The site on this translation elongation factor-like protein from Nitrospirota poses a problem of mixed chemistry. Its β-strands expose aromatic and aliphatic side chains, with charged and polar groups beside them. A binder must cover the greasy surface without stripping water from charges that it cannot pair. Every structure here is computed, and every outcome is inferred from those models rather than from an experiment.

Target sequence: MGDERIGSVIKFFDKNSVAAVKLEFGDLAVGDTIHIKGNDTDFKQKVEVMEFDHKPVEKASRGQFTGIKLSKPAKPFDLVFKVT

The starting design is an 81-residue minibinder that meets the target with helices 2 and 3.

Starting sequence: DSEEGLNEEELEEYKKYLKMLRKLLKRALRELRKQGKPVEEIDFSEFLKIMRDLSKEAKKEGVSDEMFHRILRKLVDEFFN

Here is the predicted structure of the unmutated complex.
């Protein structure tokens, strides 16, 4: 099926390696694989930790902001895809 | 860039809601500064709360998702780089 665009990185927090992500077009769950792509960014990873309001969560829905622990830095406006 | 492709009506809407949401964001950041937390030290949870508050206000005003995204890109670039 290929990569499905689901949202964008809004800001990356270096201190704890968490990206704030806006889910513009789709849902996301722990266990999904994402592809983050931008001018200086191109990597895939499994979503192992997601956060909302200081608490771990198992999923986030379209329209929401969520925190995702990333293995590599990302930049504002990097695109987030769900790999299927 | 965030204004690109907008007709006259859309541009007026953009400017109106950009001004409104900028004011809300400035107020939130000012409150954090009073607490000794400048924008450079805002953590992930504080940032997400601000973003959710902006989104909630935009939805209350009937701002479309696309328009909100345009405004958000401008504001994040302006205040957070």
């Amino acid at each position: 099926m290929g990569d499905e665009r689901i949202g964008s990185v809004i800001k990356f927090f270096d201190k704890n390696s968490v990206a704030a992500v806006k889910l513009e077009f789709g849902d996301l769950a722990v266990g999904d694989t994402i592809h983050i792509k931008g001018n200086d960014t191109d990597f895939k990873q499994k979503v192992e930790v997601m956060e909302f309001d200081h608490k771990p969560v198992e999923k986030a829905s379209r329209g929401q902001f969520t925190g995702i622990k990333l293995s590599k830095p990302a930049k504002p406006f990097d695109l987030v895809f769900k790999v299927t | 860039d965030s204004e690109e492709g907008l007709n006259e009506e859309e541009l007026e809407e953009y400017k109106k809601y950009l001004k409104m949401l900028r004011k809300l964001l400035k107020r939130a950041l000012r409150e954090l500064r009073k607490q000794g937390k400048p924008v450079e030290e805002i953590d992930f949870s504080e940032f997400l709360k601000i973003m959710r508050d902006l989104s909630k206000e935009a939805k209350k005003e009937g701002v479309s998702d696309e328009m909100f995204h345009r405004i958000l890109r401008k504001l994040v670039d302006e205040f957070f780089n």

## Mutant 1

Binder M51 rests on target F65, and binder R73 on target F77. What do M51G and R73N do together?

Prediction: Predicted affinity falls sharply, and no reliable pose emerges. Both changes shorten side chains that cover aromatic rings, and glycine may also loosen helix 2.

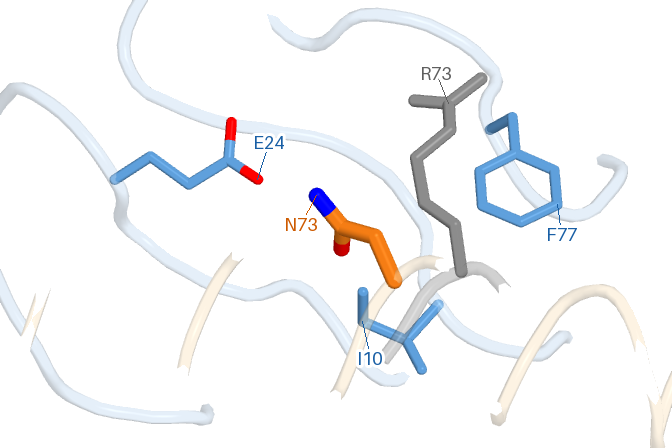
R73N, with the old side chain gray, the new one orange, and target I10, E24 and F77 blue. Dashes in these pictures mark polar contacts in a single prediction; the text goes by what most predictions agree on, which may be fewer bonds.

## Mutant 2

Binder F44, in helix 2, touches target F13, V18, A20, E51 and G67. How does F44R fare?

Prediction: It ranks better and becomes the working design. Arginine still touches target F13 and V18, while hydrogen-bonding to N16 and forming a salt bridge with E51. Its hydrocarbon stem and charged tip probably suit this mixed patch.

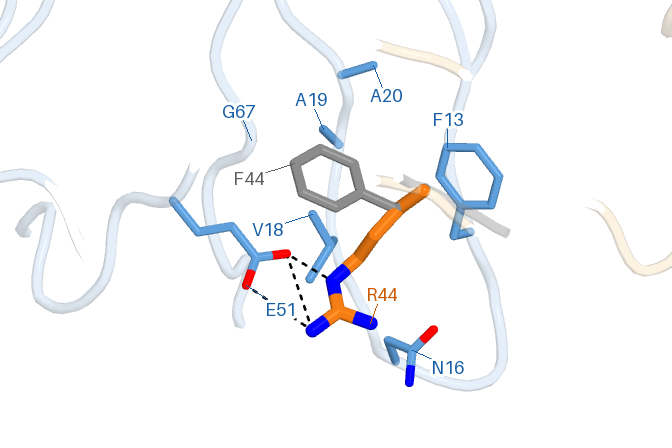
F44R beside target F13, N16, V18 and E51.

## Mutant 3

Binder K49 forms a salt bridge with target D53. What follows from K49N?

Prediction: The mutant is predicted to bind much more weakly. Short, neutral asparagine scarcely reaches target D53, so the lost charge pair is the likely cause.

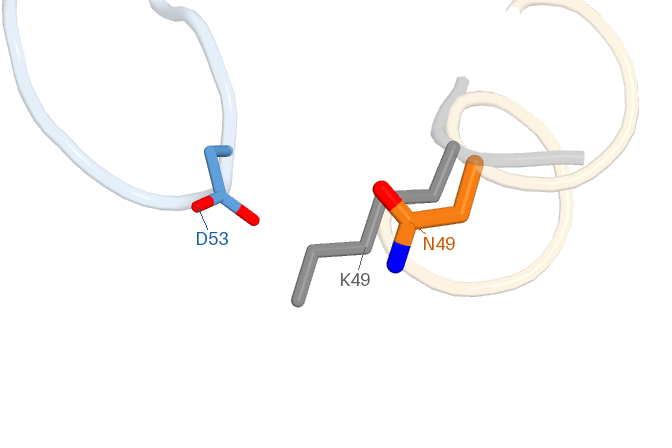
K49N beside target D53.

## Mutant 4

Binder L48 sits against target A20, F52, F65 and T66. What is the effect of L48F?

Prediction: The change is predicted to be harmless, but brings no gain and is not kept. The ring retains three of those contacts and loses target F52, suggesting room for a larger hydrophobic group without any reward.

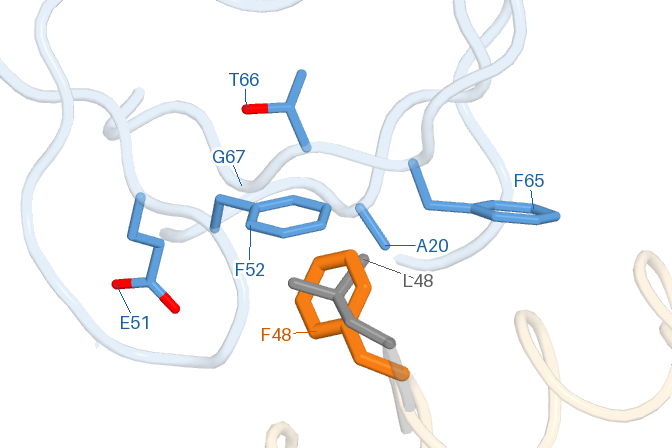
L48F among target A20, F52, F65 and T66.

## Mutant 5

Binder L48 covers the patch around target F65, while binder R73 touches target F77. How do L48I and R73K compare?

Prediction: The pair ranks far worse, and its placement on the target is uncertain. Both changes preserve chemical class, so shape may matter: isoleucine branches nearer the backbone, and lysine lacks arginine's flat head.

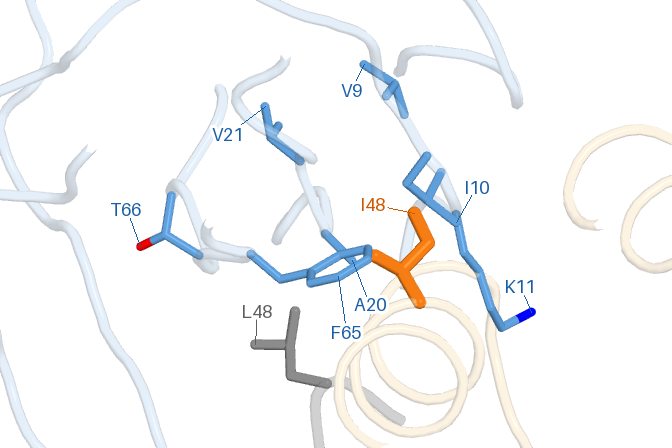
L48I laid onto the earlier design's pose, near target A20, F65 and T66.

## Mutant 6

Binder R52 lies on target F52, and binder L72 on target F65. What happens with R52L and L72F?

Prediction: Predicted affinity decreases greatly. The new ring could crowd target F65, but without a dependable pose the contacts cannot explain the loss.

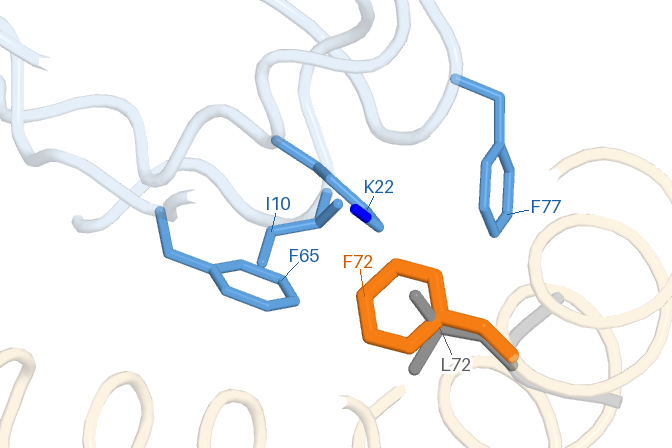
L72F near target I10, K22, F65 and F77.

## Mutant 7

Binder L48 and L72 both contact target F65. What comes of combining L48F with L72R?

Prediction: The combination is predicted to be very harmful, and the model settles on no clear binding arrangement. Since L48F alone is tolerated, suspicion falls on L72R, which brings a charge to a hydrophobic contact.

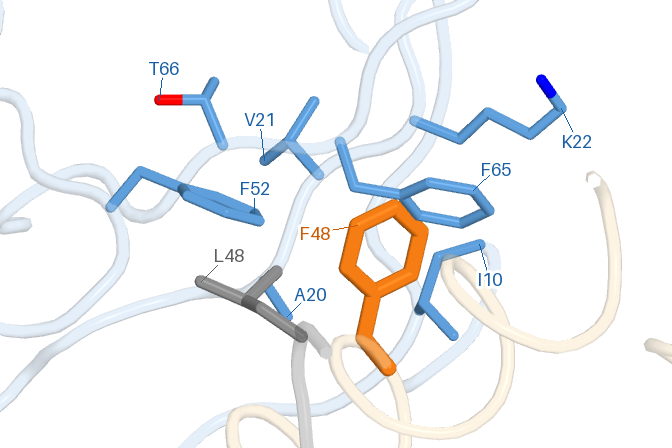
L48F overlaid on the earlier design's pose, with target A20, F52 and F65.

## Mutant 8

Binder S55, in helix 2, also touches target F65. How does S55L affect the design?

Prediction: Predicted affinity falls steeply, leaving no trustworthy pose. Leucine normally suits an aromatic neighbor, so the likeliest problem is a gap too narrow for it.

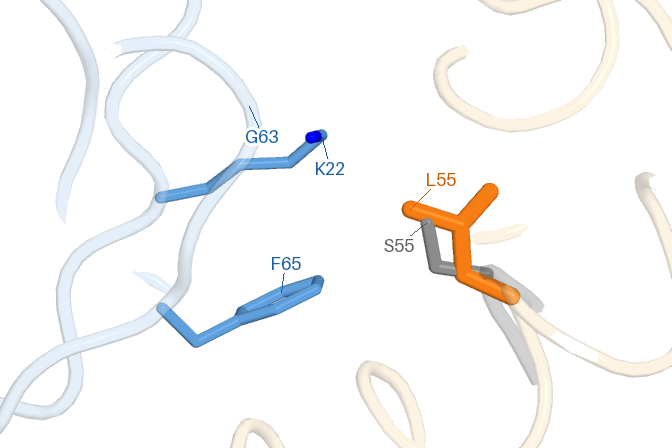
S55L placed on the earlier design's pose, near target K22, G63 and F65.

## Mutant 9

Binder H69 hydrogen-bonds to target E24 and, like binder R73, touches target F77. What do H69I and R73L bring?

Prediction: This mutant ranks worse. Isoleucine meets target K22 and E24, while leucine meets target I10 and F77. Placing a hydrocarbon against two charges may cost more than the leucine returns.

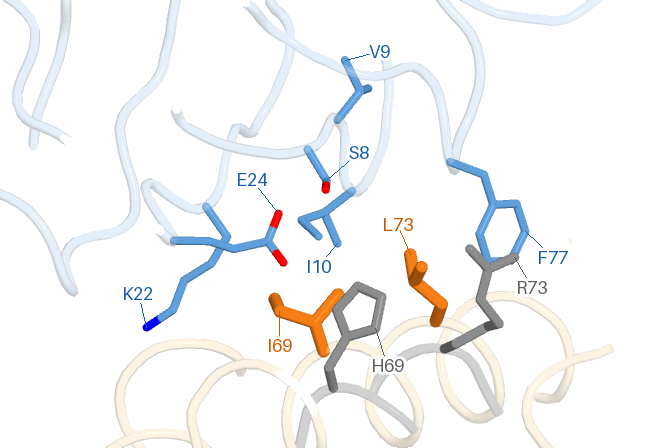
H69I and R73L with target I10, K22, E24 and F77.

## Mutant 10

Binder R44 makes polar bonds to target N16 and E51, and binder R73 leans on target F77. Where do R44V and R73M lead?

Prediction: Predicted affinity rises greatly, and this becomes the working design. Valine gives up the polar bonds but keeps target F13 and V18, while methionine spans target I10 and F77. Better hydrophobic fit is a plausible reason, though neither change is tested alone.

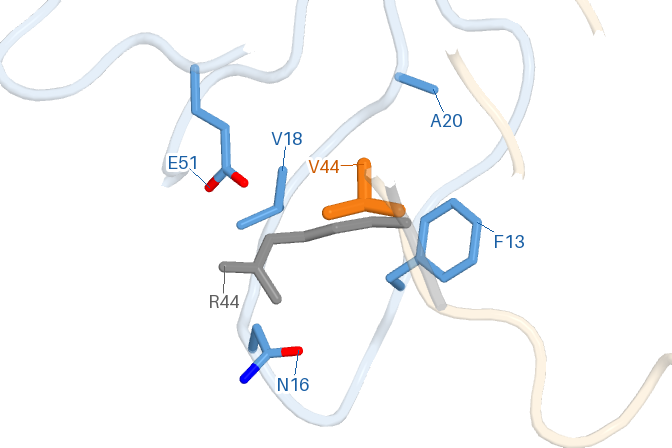
R44V beside target F13, N16, V18 and E51.

## Mutant 11

Binder F47 covers target I10, K11, F13 and A20, and binder L48 covers target A20, F52, F65 and T66. What results from F47M and L48T?

Prediction: The mutant is predicted to bind more weakly. Methionine loses target I10 and A20, while threonine keeps leucine's partners with a smaller, more polar side chain. Together they probably bury less hydrophobic surface.

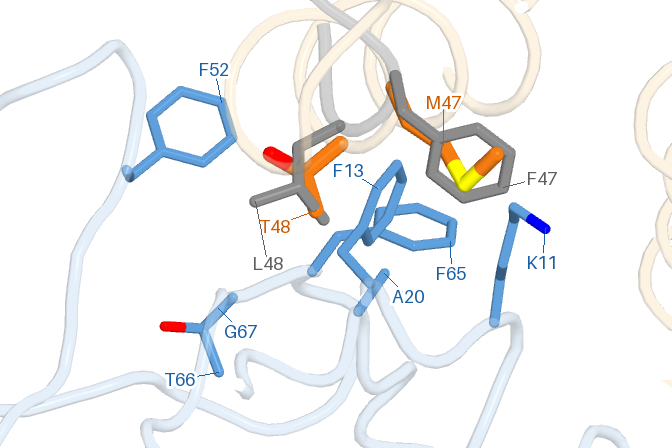
F47M and L48T with target K11, F13, A20, F52 and F65.

## Mutant 12

Binder F68, in helix 3, now lies against target K22. What does F68D do?

Prediction: It ranks about the same, so phenylalanine stays. Aspartate forms a salt bridge with target K22, apparently an even trade for the ring's packing.

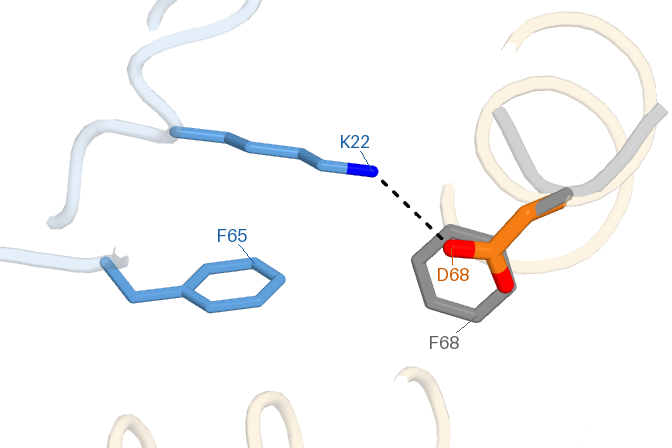
F68D near target K22 and F65.

## Mutant 13

Binder K49 touches target F52 and pairs with D53, while binder V76 contacts target I10. How do K49T and V76F fare?

Prediction: Predicted affinity decreases sharply. Threonine only grazes lysine's partners, and the new ring meets target K11, P76 and F77 instead of I10. The lost salt bridge probably contributes, as with K49N, and added bulk may also disturb helix 3.

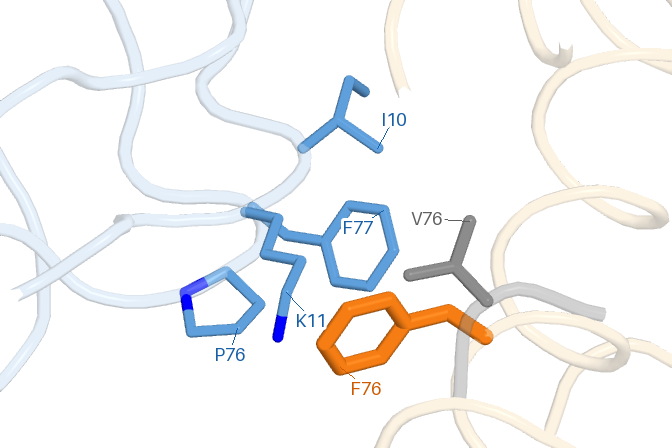
V76F among target I10, K11, P76 and F77.

## Mutant 14

Binder K16, in helix 1, has no lasting target contact, and binder V44 touches target F13 and V18. What follows from K16E and V44F?

Prediction: The pair ranks far worse. Glutamate stays off the interface. Phenylalanine adds target A20, E51 and G67, but binder L48 loses target A20 and F52. The ring may displace useful packing, although the charge reversal could also matter.

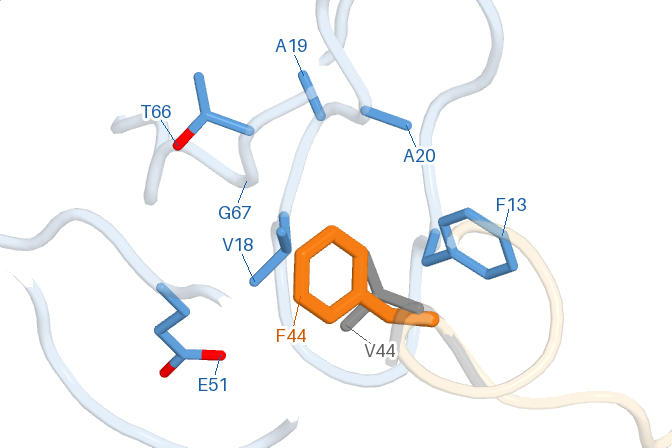
V44F with target F13, V18, A20, E51 and G67.

## Mutant 15

Binder F68 contacts target K22. What happens when F68Y adds a hydroxyl?

Prediction: The change is predicted to be harmful. Tyrosine keeps target K22 and adds F65, so the contacts do not account for the decline.

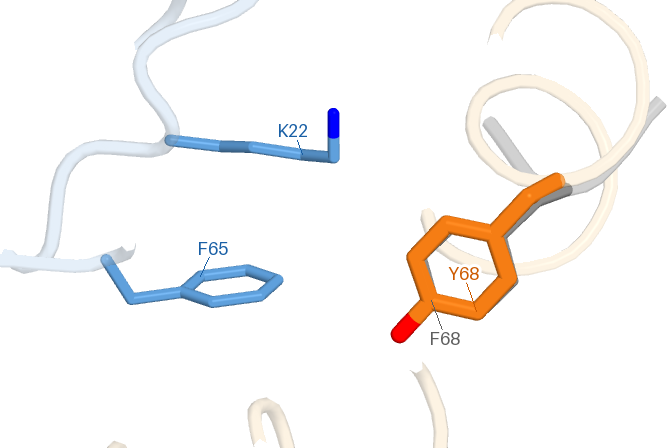
F68Y beside target K22 and F65.

## Mutant 16

Binder S45 touches target D53 and hydrogen-bonds to H54, while binder E46 has no consistent target partner. What is the effect of S45G and E46D?

Prediction: Predicted affinity increases, and both changes enter the working design. Glycine hardly contacts the target loop, but target H54 now makes a backbone hydrogen bond with binder D46 and another hydrogen bond with binder D43. The smaller residues may let this loop settle differently, though their separate roles are unknown.

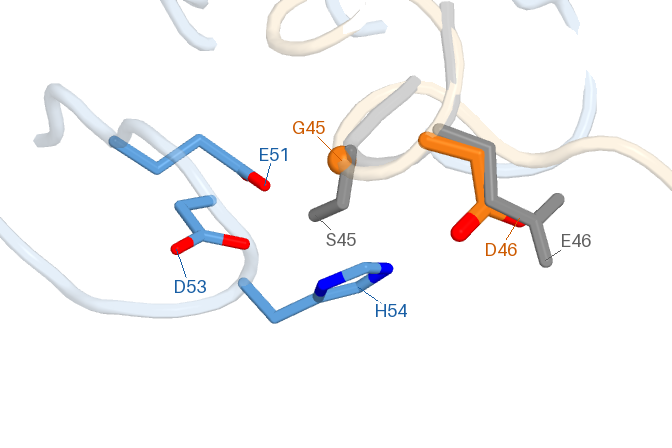
S45G and E46D near target E51, D53 and H54.

## Mutant 17

Binder L48 contacts target A20, F52, F65 and T66, while binder H69 only brushes target S8, I10, K22 and E24. How do L48I and H69Y perform?

Prediction: This mutant is predicted to bind far more weakly. Isoleucine loses target A20, tyrosine meets target S8 and E24, and binder S55, F68 and M73 each lose a contact. Branching near the backbone may fit position 48 poorly, consistent with mutants 5 and 11, but each case includes a second change.

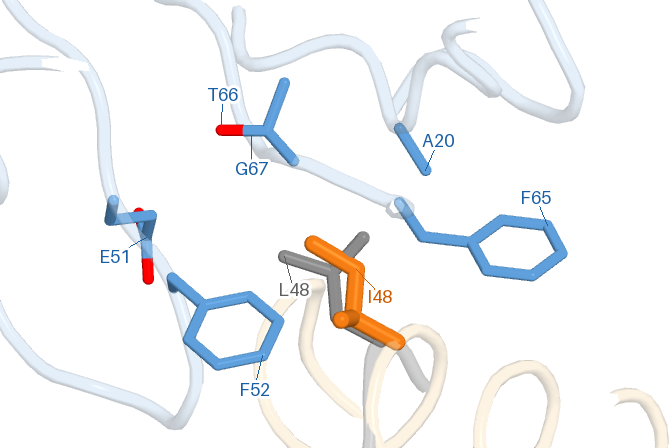
L48I among target A20, F52, F65 and T66.

## What the target wants

The best design overall is mutant 16, which carries F44V, S45G, E46D and R73M. It ranks far better than the start, and its interface is modelled with confidence.

Final sequence: DSEEGLNEEELEEYKKYLKMLRKLLKRALRELRKQGKPVEEIDVGDFLKIMRDLSKEAKKEGVSDEMFHRILMKLVDEFFN

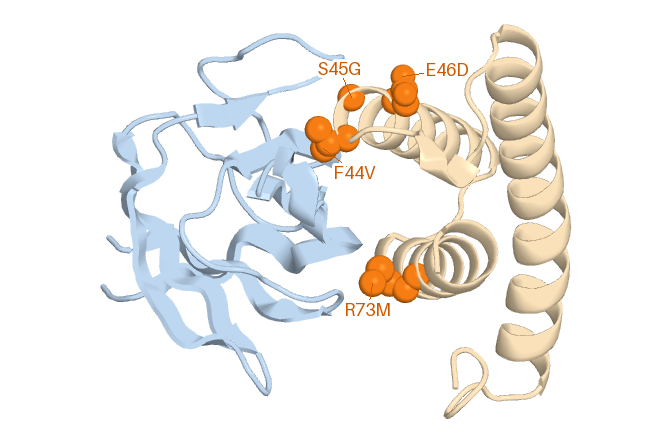
The final complex, with the target pale blue, the binder pale orange and side chains that differ from the start as orange spheres.

The predictions favor a closely fitted hydrophobic center. Binder F47 spans target I10, K11, F13 and A20, while binder L48, M51 and L72 gather around target F65. Leucine or phenylalanine serves at binder position 48. Compact binder V44, on target F13 and V18, is favored together with flexible binder M73, on target I10, P76 and F77.

At the rim, the predictions favor polar partners: binder K49 for target D53, and binder D43 and D46, alongside G45, for target H54. Binder position 68 accepts phenylalanine or aspartate beside target K22.

Single changes argue against losing the binder's K49 salt bridge, enlarging S55 to leucine, or putting tyrosine at 68. With less certainty, paired changes disfavor an aromatic ring at binder positions 44, 72 or 76, isoleucine or threonine at 48, and arginine at 72.